# Minibinder variants against an Acholeplasma Smr domain-containing protein

The target is an Smr domain-containing protein from Acholeplasma, or possibly one domain of it.

Target sequence: MIRVIDVHDMDLFESTKLIRSLIEEKSKGILVIIHGYGSTSNQFKKLTEIRNIGRSRVKKGQLVISISGPELNDPLHRIKFTSDELSKLNSYIVNSGVTIMKK

Starting design, a 75-residue minibinder: MLQDFVGRFISPADYEQGKRDFANEYLKLRRRKAKYPPGSPEARRISRAQRDLGRHFLRVDSRYLAQQAAEAAAQ

Predicted complex (target, then binder):
Amino acid sequence: MIRVIDVHDMDLFESTKLIRSLIEEKSKGILVIIHGYGSTSNQFKKLTEIRNIGRSRVKKGQLVISISGPELNDPLHRIKFTSDELSKLNSYIVNSGVTIMKK
Amino acid sequence: MLQDFVGRFISPADYEQGKRDFANEYLKLRRRKAKYPPGSPEARRISRAQRDLGRHFLRVDSRYLAQQAAEAAAQ
């Protein structure tokens, strides 16, 4: 199951609170977080914090992997996904304003 | 040993074995590379081999996904 979550218009606190809650849900699947690529310092802080949350939750074992859209084109990352998931996620490879998290 | 599957149907089992083969060979190369100083000629040669391995897997991955899309379209 792939859920697309657009936090691009949410502030830092609201977006990170939502993302943490989604990661903590028991259901498995993929979260595609659309947050934008930071051309301003506020957008960059949101991108940076979402990436930090992803890395931290991978270390805690709550996520299998957390990567940006373009990082999906790395074979070491692609092997973490099924072929069905990849067919649905490939379009995000061109989008630096996306973080892909697999629970 | 990664198969190239040129001109052949790739079963789901073959695709999954290909992922395991890639991961296993990549890890063998990583272990070998660790025996040499970073940036040494030996380490650089192994890094090139890892990149070549990754490109090979990406070609198989791309062909498998195209095959699966074609099968879905044919119903």

The site on the target is mostly helical. It combines nonpolar Pro75, Leu76, Ile79 and Leu86 with charged Arg78 and polar Asn73, Ser83, Ser87 and Asn90, while Phe81 and Thr82 lie in a loop.

All structures and binding outcomes here are predictions from modeled complexes, with nothing measured. Each candidate mutates the binder and is compared with the best design so far, from which it is made.

## 1. Phe22Met

Phe22, in the binder's first helix, rests against the target's Pro75, Leu76 and Ile79. With methionine there, the candidate ranks far lower than the starting design. No reliable binding pose emerges, which suggests that a flexible chain cannot replace a broad, rigid ring on this nonpolar patch.

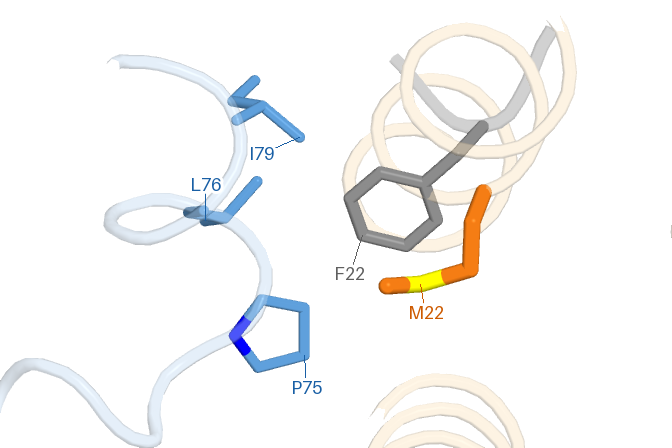
Phe22Met with target Pro75, Leu76 and Ile79, showing the old side chain in gray, the new one in orange and target residues in blue. Throughout, dashed lines are the polar contacts of just the one model drawn; the description keeps to bonds found in a majority of the models.

## 2. Tyr15Phe

This mutation removes the hydroxyl from Tyr15, a first-helix residue that only grazes the target's Ser83 and Leu86. The candidate ranks much lower, and its placement on the target is uncertain. Such light contacts do not explain so large an effect.

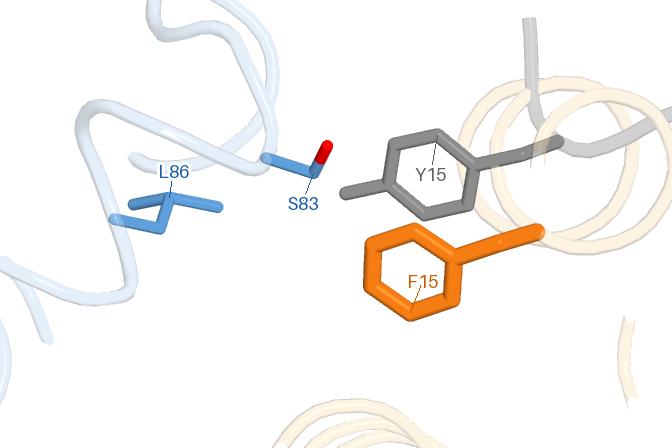
Tyr15Phe beside target Ser83 and Leu86.

## 3. Asp61Asn

In the binder's second helix, Asp61 forms a salt bridge with the target's Arg78. Asparagine ranks far lower and gives no dependable pose. It has nearly the shape of aspartate but is neutral, so the missing negative charge is the likely cause.

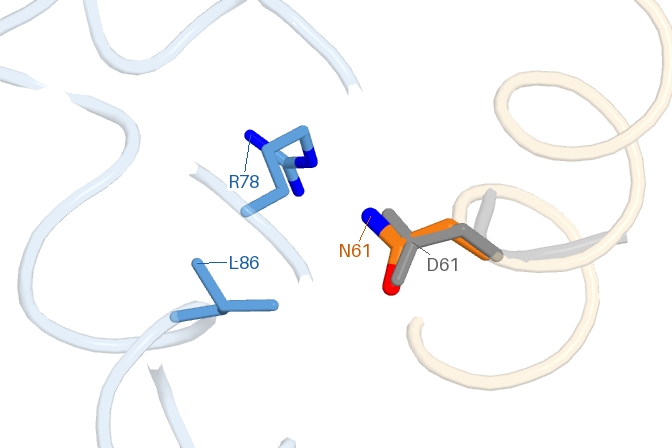
Asp61Asn laid onto the earlier design's pose, with target Arg78 and Leu86.

## 4. Leu58Tyr

Tyrosine replaces Leu58, which reaches from the second helix to the target's Pro75. The result is a much lower rank. The complex is poorly defined, perhaps because a long ring with a polar tip does not fit the space that leucine fills.

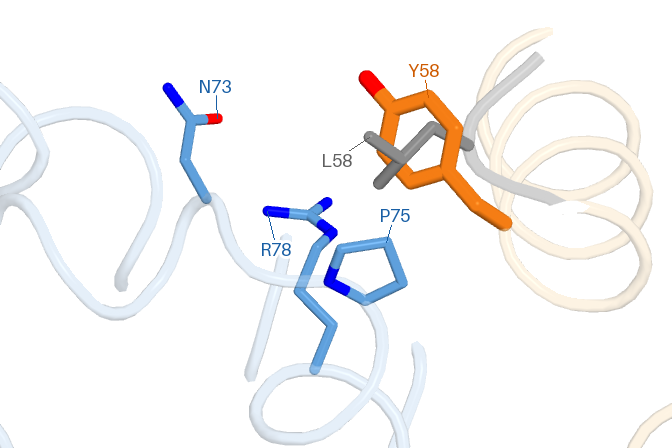
Leu58Tyr near target Asn73, Pro75 and Arg78.

## 5. Tyr15Gly

Glycine removes the whole side chain of binder Tyr15, which brushes the target's Ser83 and Leu86. This candidate ranks far lower, with no clear binding pose. Glycine may destabilize the first helix, although that would not account for the drop with phenylalanine.

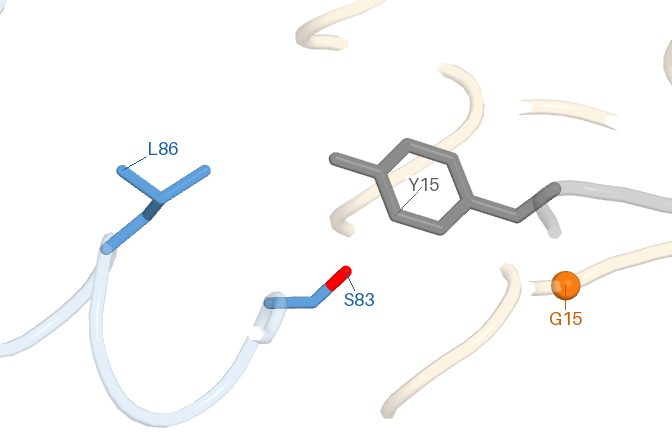
Tyr15Gly with target Ser83 and Leu86.

## 6. Lys19Arg

Lys19, in the first helix, lies against the target's Ile79 and hydrogen-bonds to the backbone of target Phe81. Arginine ranks lower, and the binder cannot be placed reliably. Since the positive charge remains, the position probably depends on lysine's slim shape and compact tip.

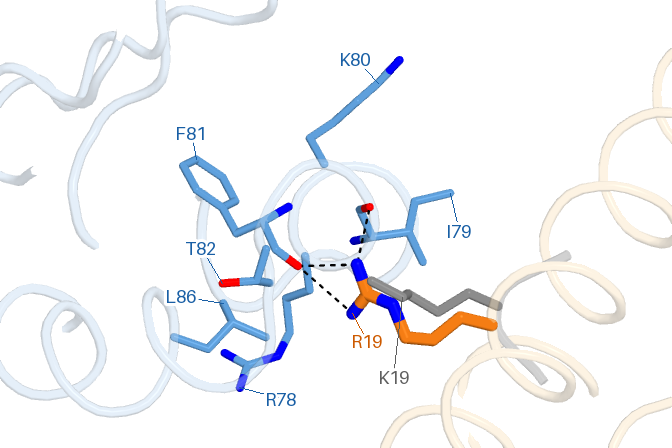
Lys19Arg among target residues including Ile79, Phe81 and Thr82.

## 7. Leu58Met and Asp61Lys

Both mutations fall in the second helix, where Leu58 touches target Pro75 and Asp61 pairs with target Arg78. Together they rank far lower and leave the pose unresolved. Repulsion between the new lysine and Arg78 is plausible, but its effect cannot be separated from that of the methionine.

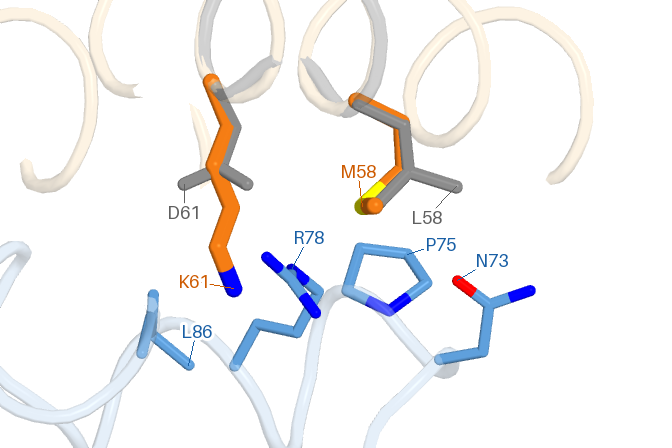
Leu58Met and Asp61Lys laid onto the earlier design's pose, with target Asn73, Pro75, Arg78 and Leu86.

## 8. Phe9Arg and Phe57Tyr

Phe9 sits in a binder loop with no lasting target contact, while Phe57, in the second helix, leans on the target's Ile79. The candidate ranks far higher and becomes the best design so far, so both mutations carry forward.

Tyr57 keeps the contact with Ile79 and also reaches target Pro75, whereas Arg9 makes no consistent contact. The tyrosine may cover the nonpolar patch more fully, and arginine may suit the loop better than a hydrophobic ring does. Neither is tested alone, so the gain belongs to the pair.

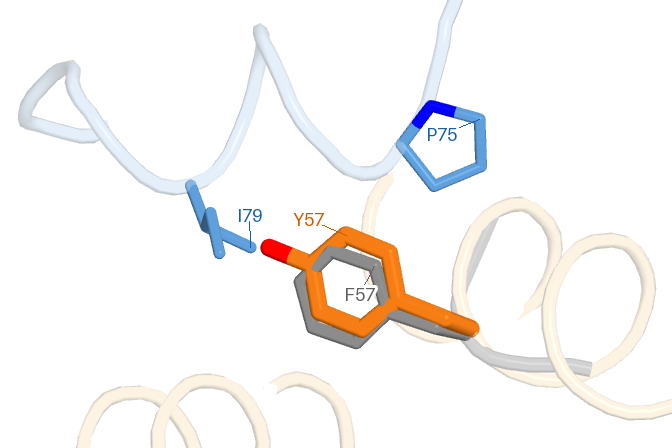
Phe57Tyr with target Pro75 and Ile79.

## 9. Asp61Arg

This mutation reverses the charge of binder Asp61, the salt-bridge partner of target Arg78. Against the new best design, it ranks much lower. No trustworthy pose is found, as might be expected when two arginines face each other in place of an attracting pair.

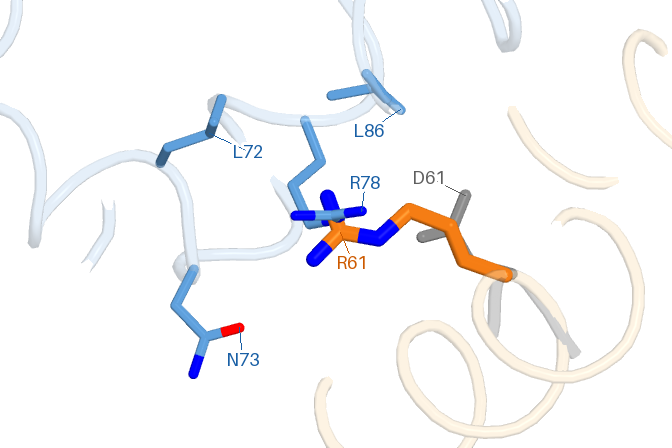
Asp61Arg laid onto the earlier design's pose, with target Leu72, Asn73, Arg78 and Leu86.

## 10. Lys19Tyr

Tyrosine takes the place of binder Lys19, which contacts the target's Ile79 and Phe81 backbone. A far lower rank follows, without a well-defined complex. Like arginine, the stiff ring probably cannot reproduce lysine's combination of packing and hydrogen bonding.

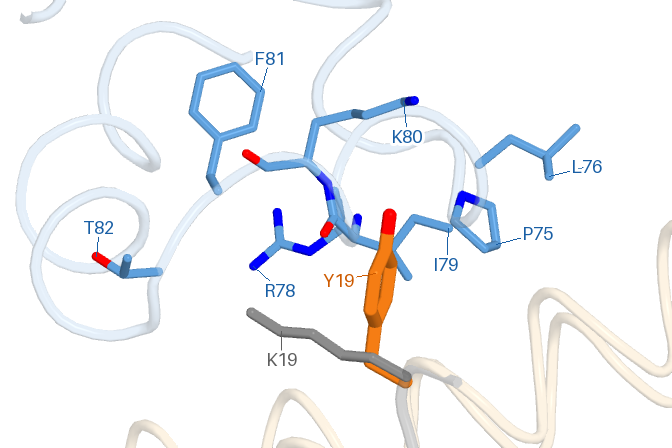
Lys19Tyr laid onto the earlier design's pose, with target residues including Ile79, Lys80 and Phe81.

## 11. Phe22His and Tyr64Arg

Binder Phe22 covers the target's Pro75, Leu76 and Ile79, and Tyr64, in the second helix, rests on target Ser83. With both replaced, the design ranks far lower and has no settled pose. Histidine's smaller, polar ring may suit the nonpolar patch poorly, though the arginine could also contribute.

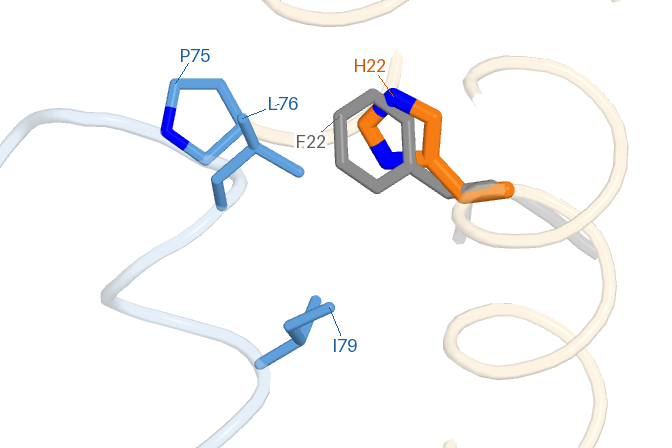
Phe22His laid onto the earlier design's pose, with target Pro75, Leu76 and Ile79.

## 12. Leu58Phe and Leu65Trp

Two second-helix leucines become aromatic: Leu58, which meets target Pro75, and Leu65, which meets target Ser83 and Leu86. This pair ranks much lower, and how it would dock is unclear. Excess bulk would fit the Leu58Tyr result, but either mutation could be responsible.

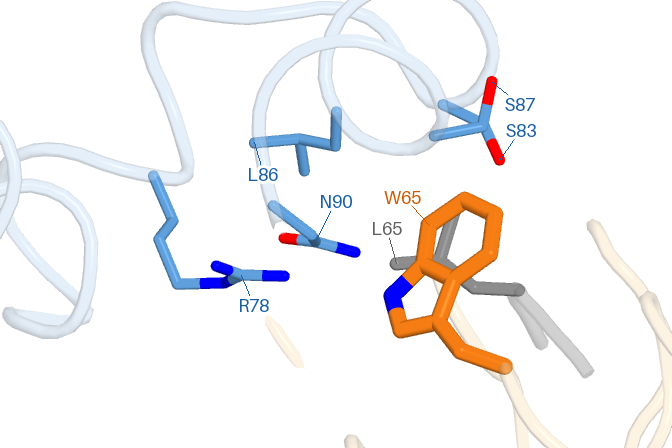
Leu65Trp near target Arg78, Ser83, Leu86, Ser87 and Asn90.

## 13. Phe22Ile and Tyr57Ile

Binder Phe22 and Tyr57 both contact the target's Pro75 and Ile79, and Phe22 also reaches its Leu76. Isoleucine at both positions ranks far lower.

Ile22 has no stable contact, and Ile57 lies against target Pro75 and Arg78. The rest of the interface shifts too. Binder Leu58 moves from Pro75 to Arg78, while binder Ala23 picks up Ile79 and Tyr26 picks up Pro75. Binder Lys19 and Leu65 lose their packing against Ile79 and Leu86, respectively. The shorter, branched side chains apparently cannot hold the arrangement that the rings support, though their separate effects are unknown.

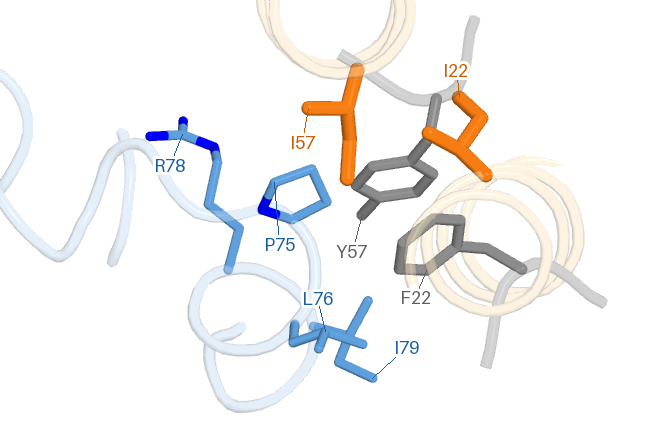
Phe22Ile and Tyr57Ile with target Pro75, Leu76, Arg78 and Ile79.

## 14. Asp61Glu

Binder Asp61, paired with target Arg78, grows by one methylene group and keeps its charge. The candidate ranks higher, and Glu61 joins Arg9 and Tyr57 in the best design so far.

Glutamate retains the salt bridge and adds packing against the target's Arg78 and Leu86. That extra reach seems to outweigh the packing lost between binder Tyr15 and target Ser83, and between binder Leu65 and target Leu86.

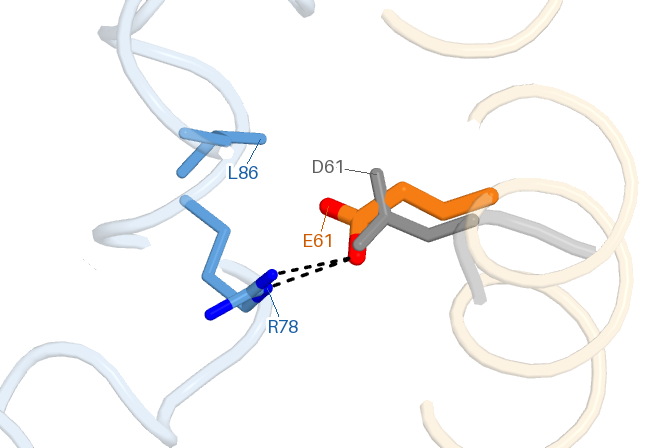
Asp61Glu with target Arg78 and Leu86.

## 15. Tyr15Phe

The mutation from candidate 2 returns in the updated binder, where Tyr15 only skims the target's Ser83 and Leu86. This time the rank is essentially unchanged, and tyrosine stays. Phe15 makes no persistent contact. The position's importance appears to depend on the rest of the binder, and the improved design may simply rely on it less.

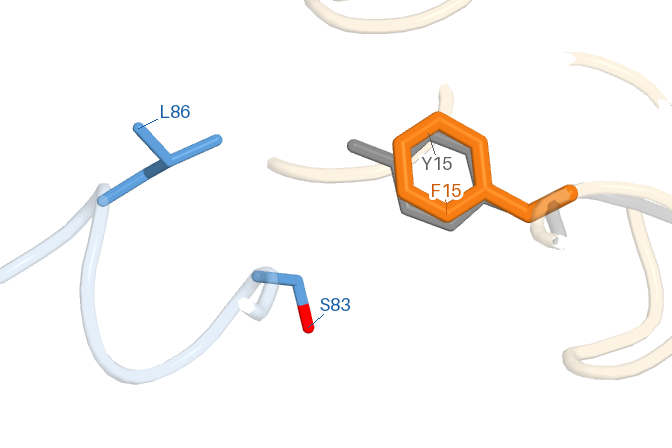
Tyr15Phe near target Ser83 and Leu86.

## 16. Leu65Gln

Binder Leu65 now rests against target Ser83 alone. Changing it to glutamine ranks lower, so leucine is kept. Gln65 forms a hydrogen bond to the backbone of Ser83, but binder Glu61 loses its packing against target Arg78. The new bond probably does not repay the lost packing and the cost of taking an amide out of water.

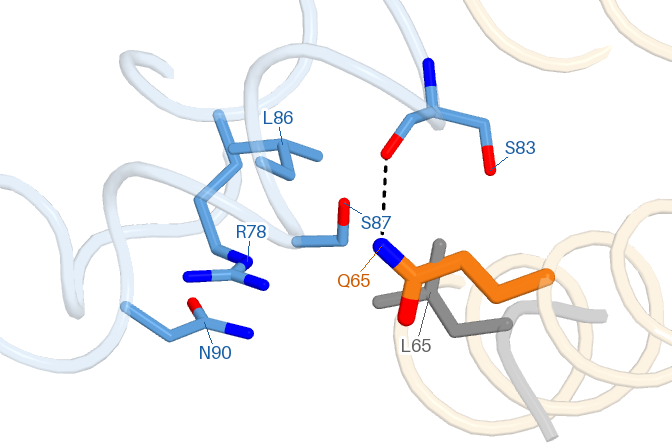
Leu65Gln with target Arg78, Ser83, Leu86, Ser87 and Asn90.

## The resulting design

The best design overall is candidate 14, which carries Phe9Arg, Phe57Tyr and Asp61Glu. It ranks far higher than the starting design, and its interface is predicted with confidence.

Final sequence: MLQDFVGRRISPADYEQGKRDFANEYLKLRRRKAKYPPGSPEARRISRAQRDLGRHYLRVESRYLAQQAAEAAAQ

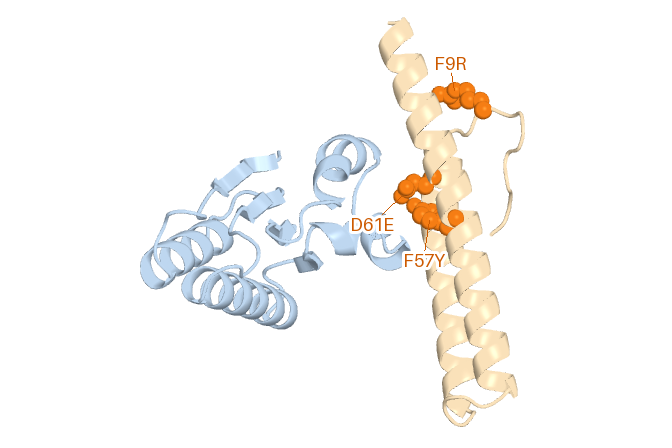
The whole final complex, with the target in pale blue, the binder in pale orange and the side chains that differ from the start as orange spheres.

## What this target wants from a binder

The predictions favor aromatic and aliphatic cover over the target's Pro75, Leu76 and Ile79. Binder Phe22 spans this patch, supported in the final model by Tyr26 on Leu76, Tyr57 on Ile79 and Leu58 on Pro75. The benefit of Tyr57 is seen only together with Arg9, and Tyr26 is never varied.

Beside the patch, they favor an acid at binder position 61 to pair with target Arg78, preferably glutamate, which also reaches target Leu86. Lysine is preferred at position 19, where it lies along target Ile79 and bonds to the Phe81 backbone. Binder Tyr64 and Leu65 complete the interface at target Ser83.

The predictions disfavor a neutral or positive residue at binder position 61, loss of the phenyl ring at 22, bulkier side chains at 19 or 58, and glutamine at 65. Tyrosine is the safer choice at 15 despite its slight contact, since phenylalanine is tolerated there only in the improved design.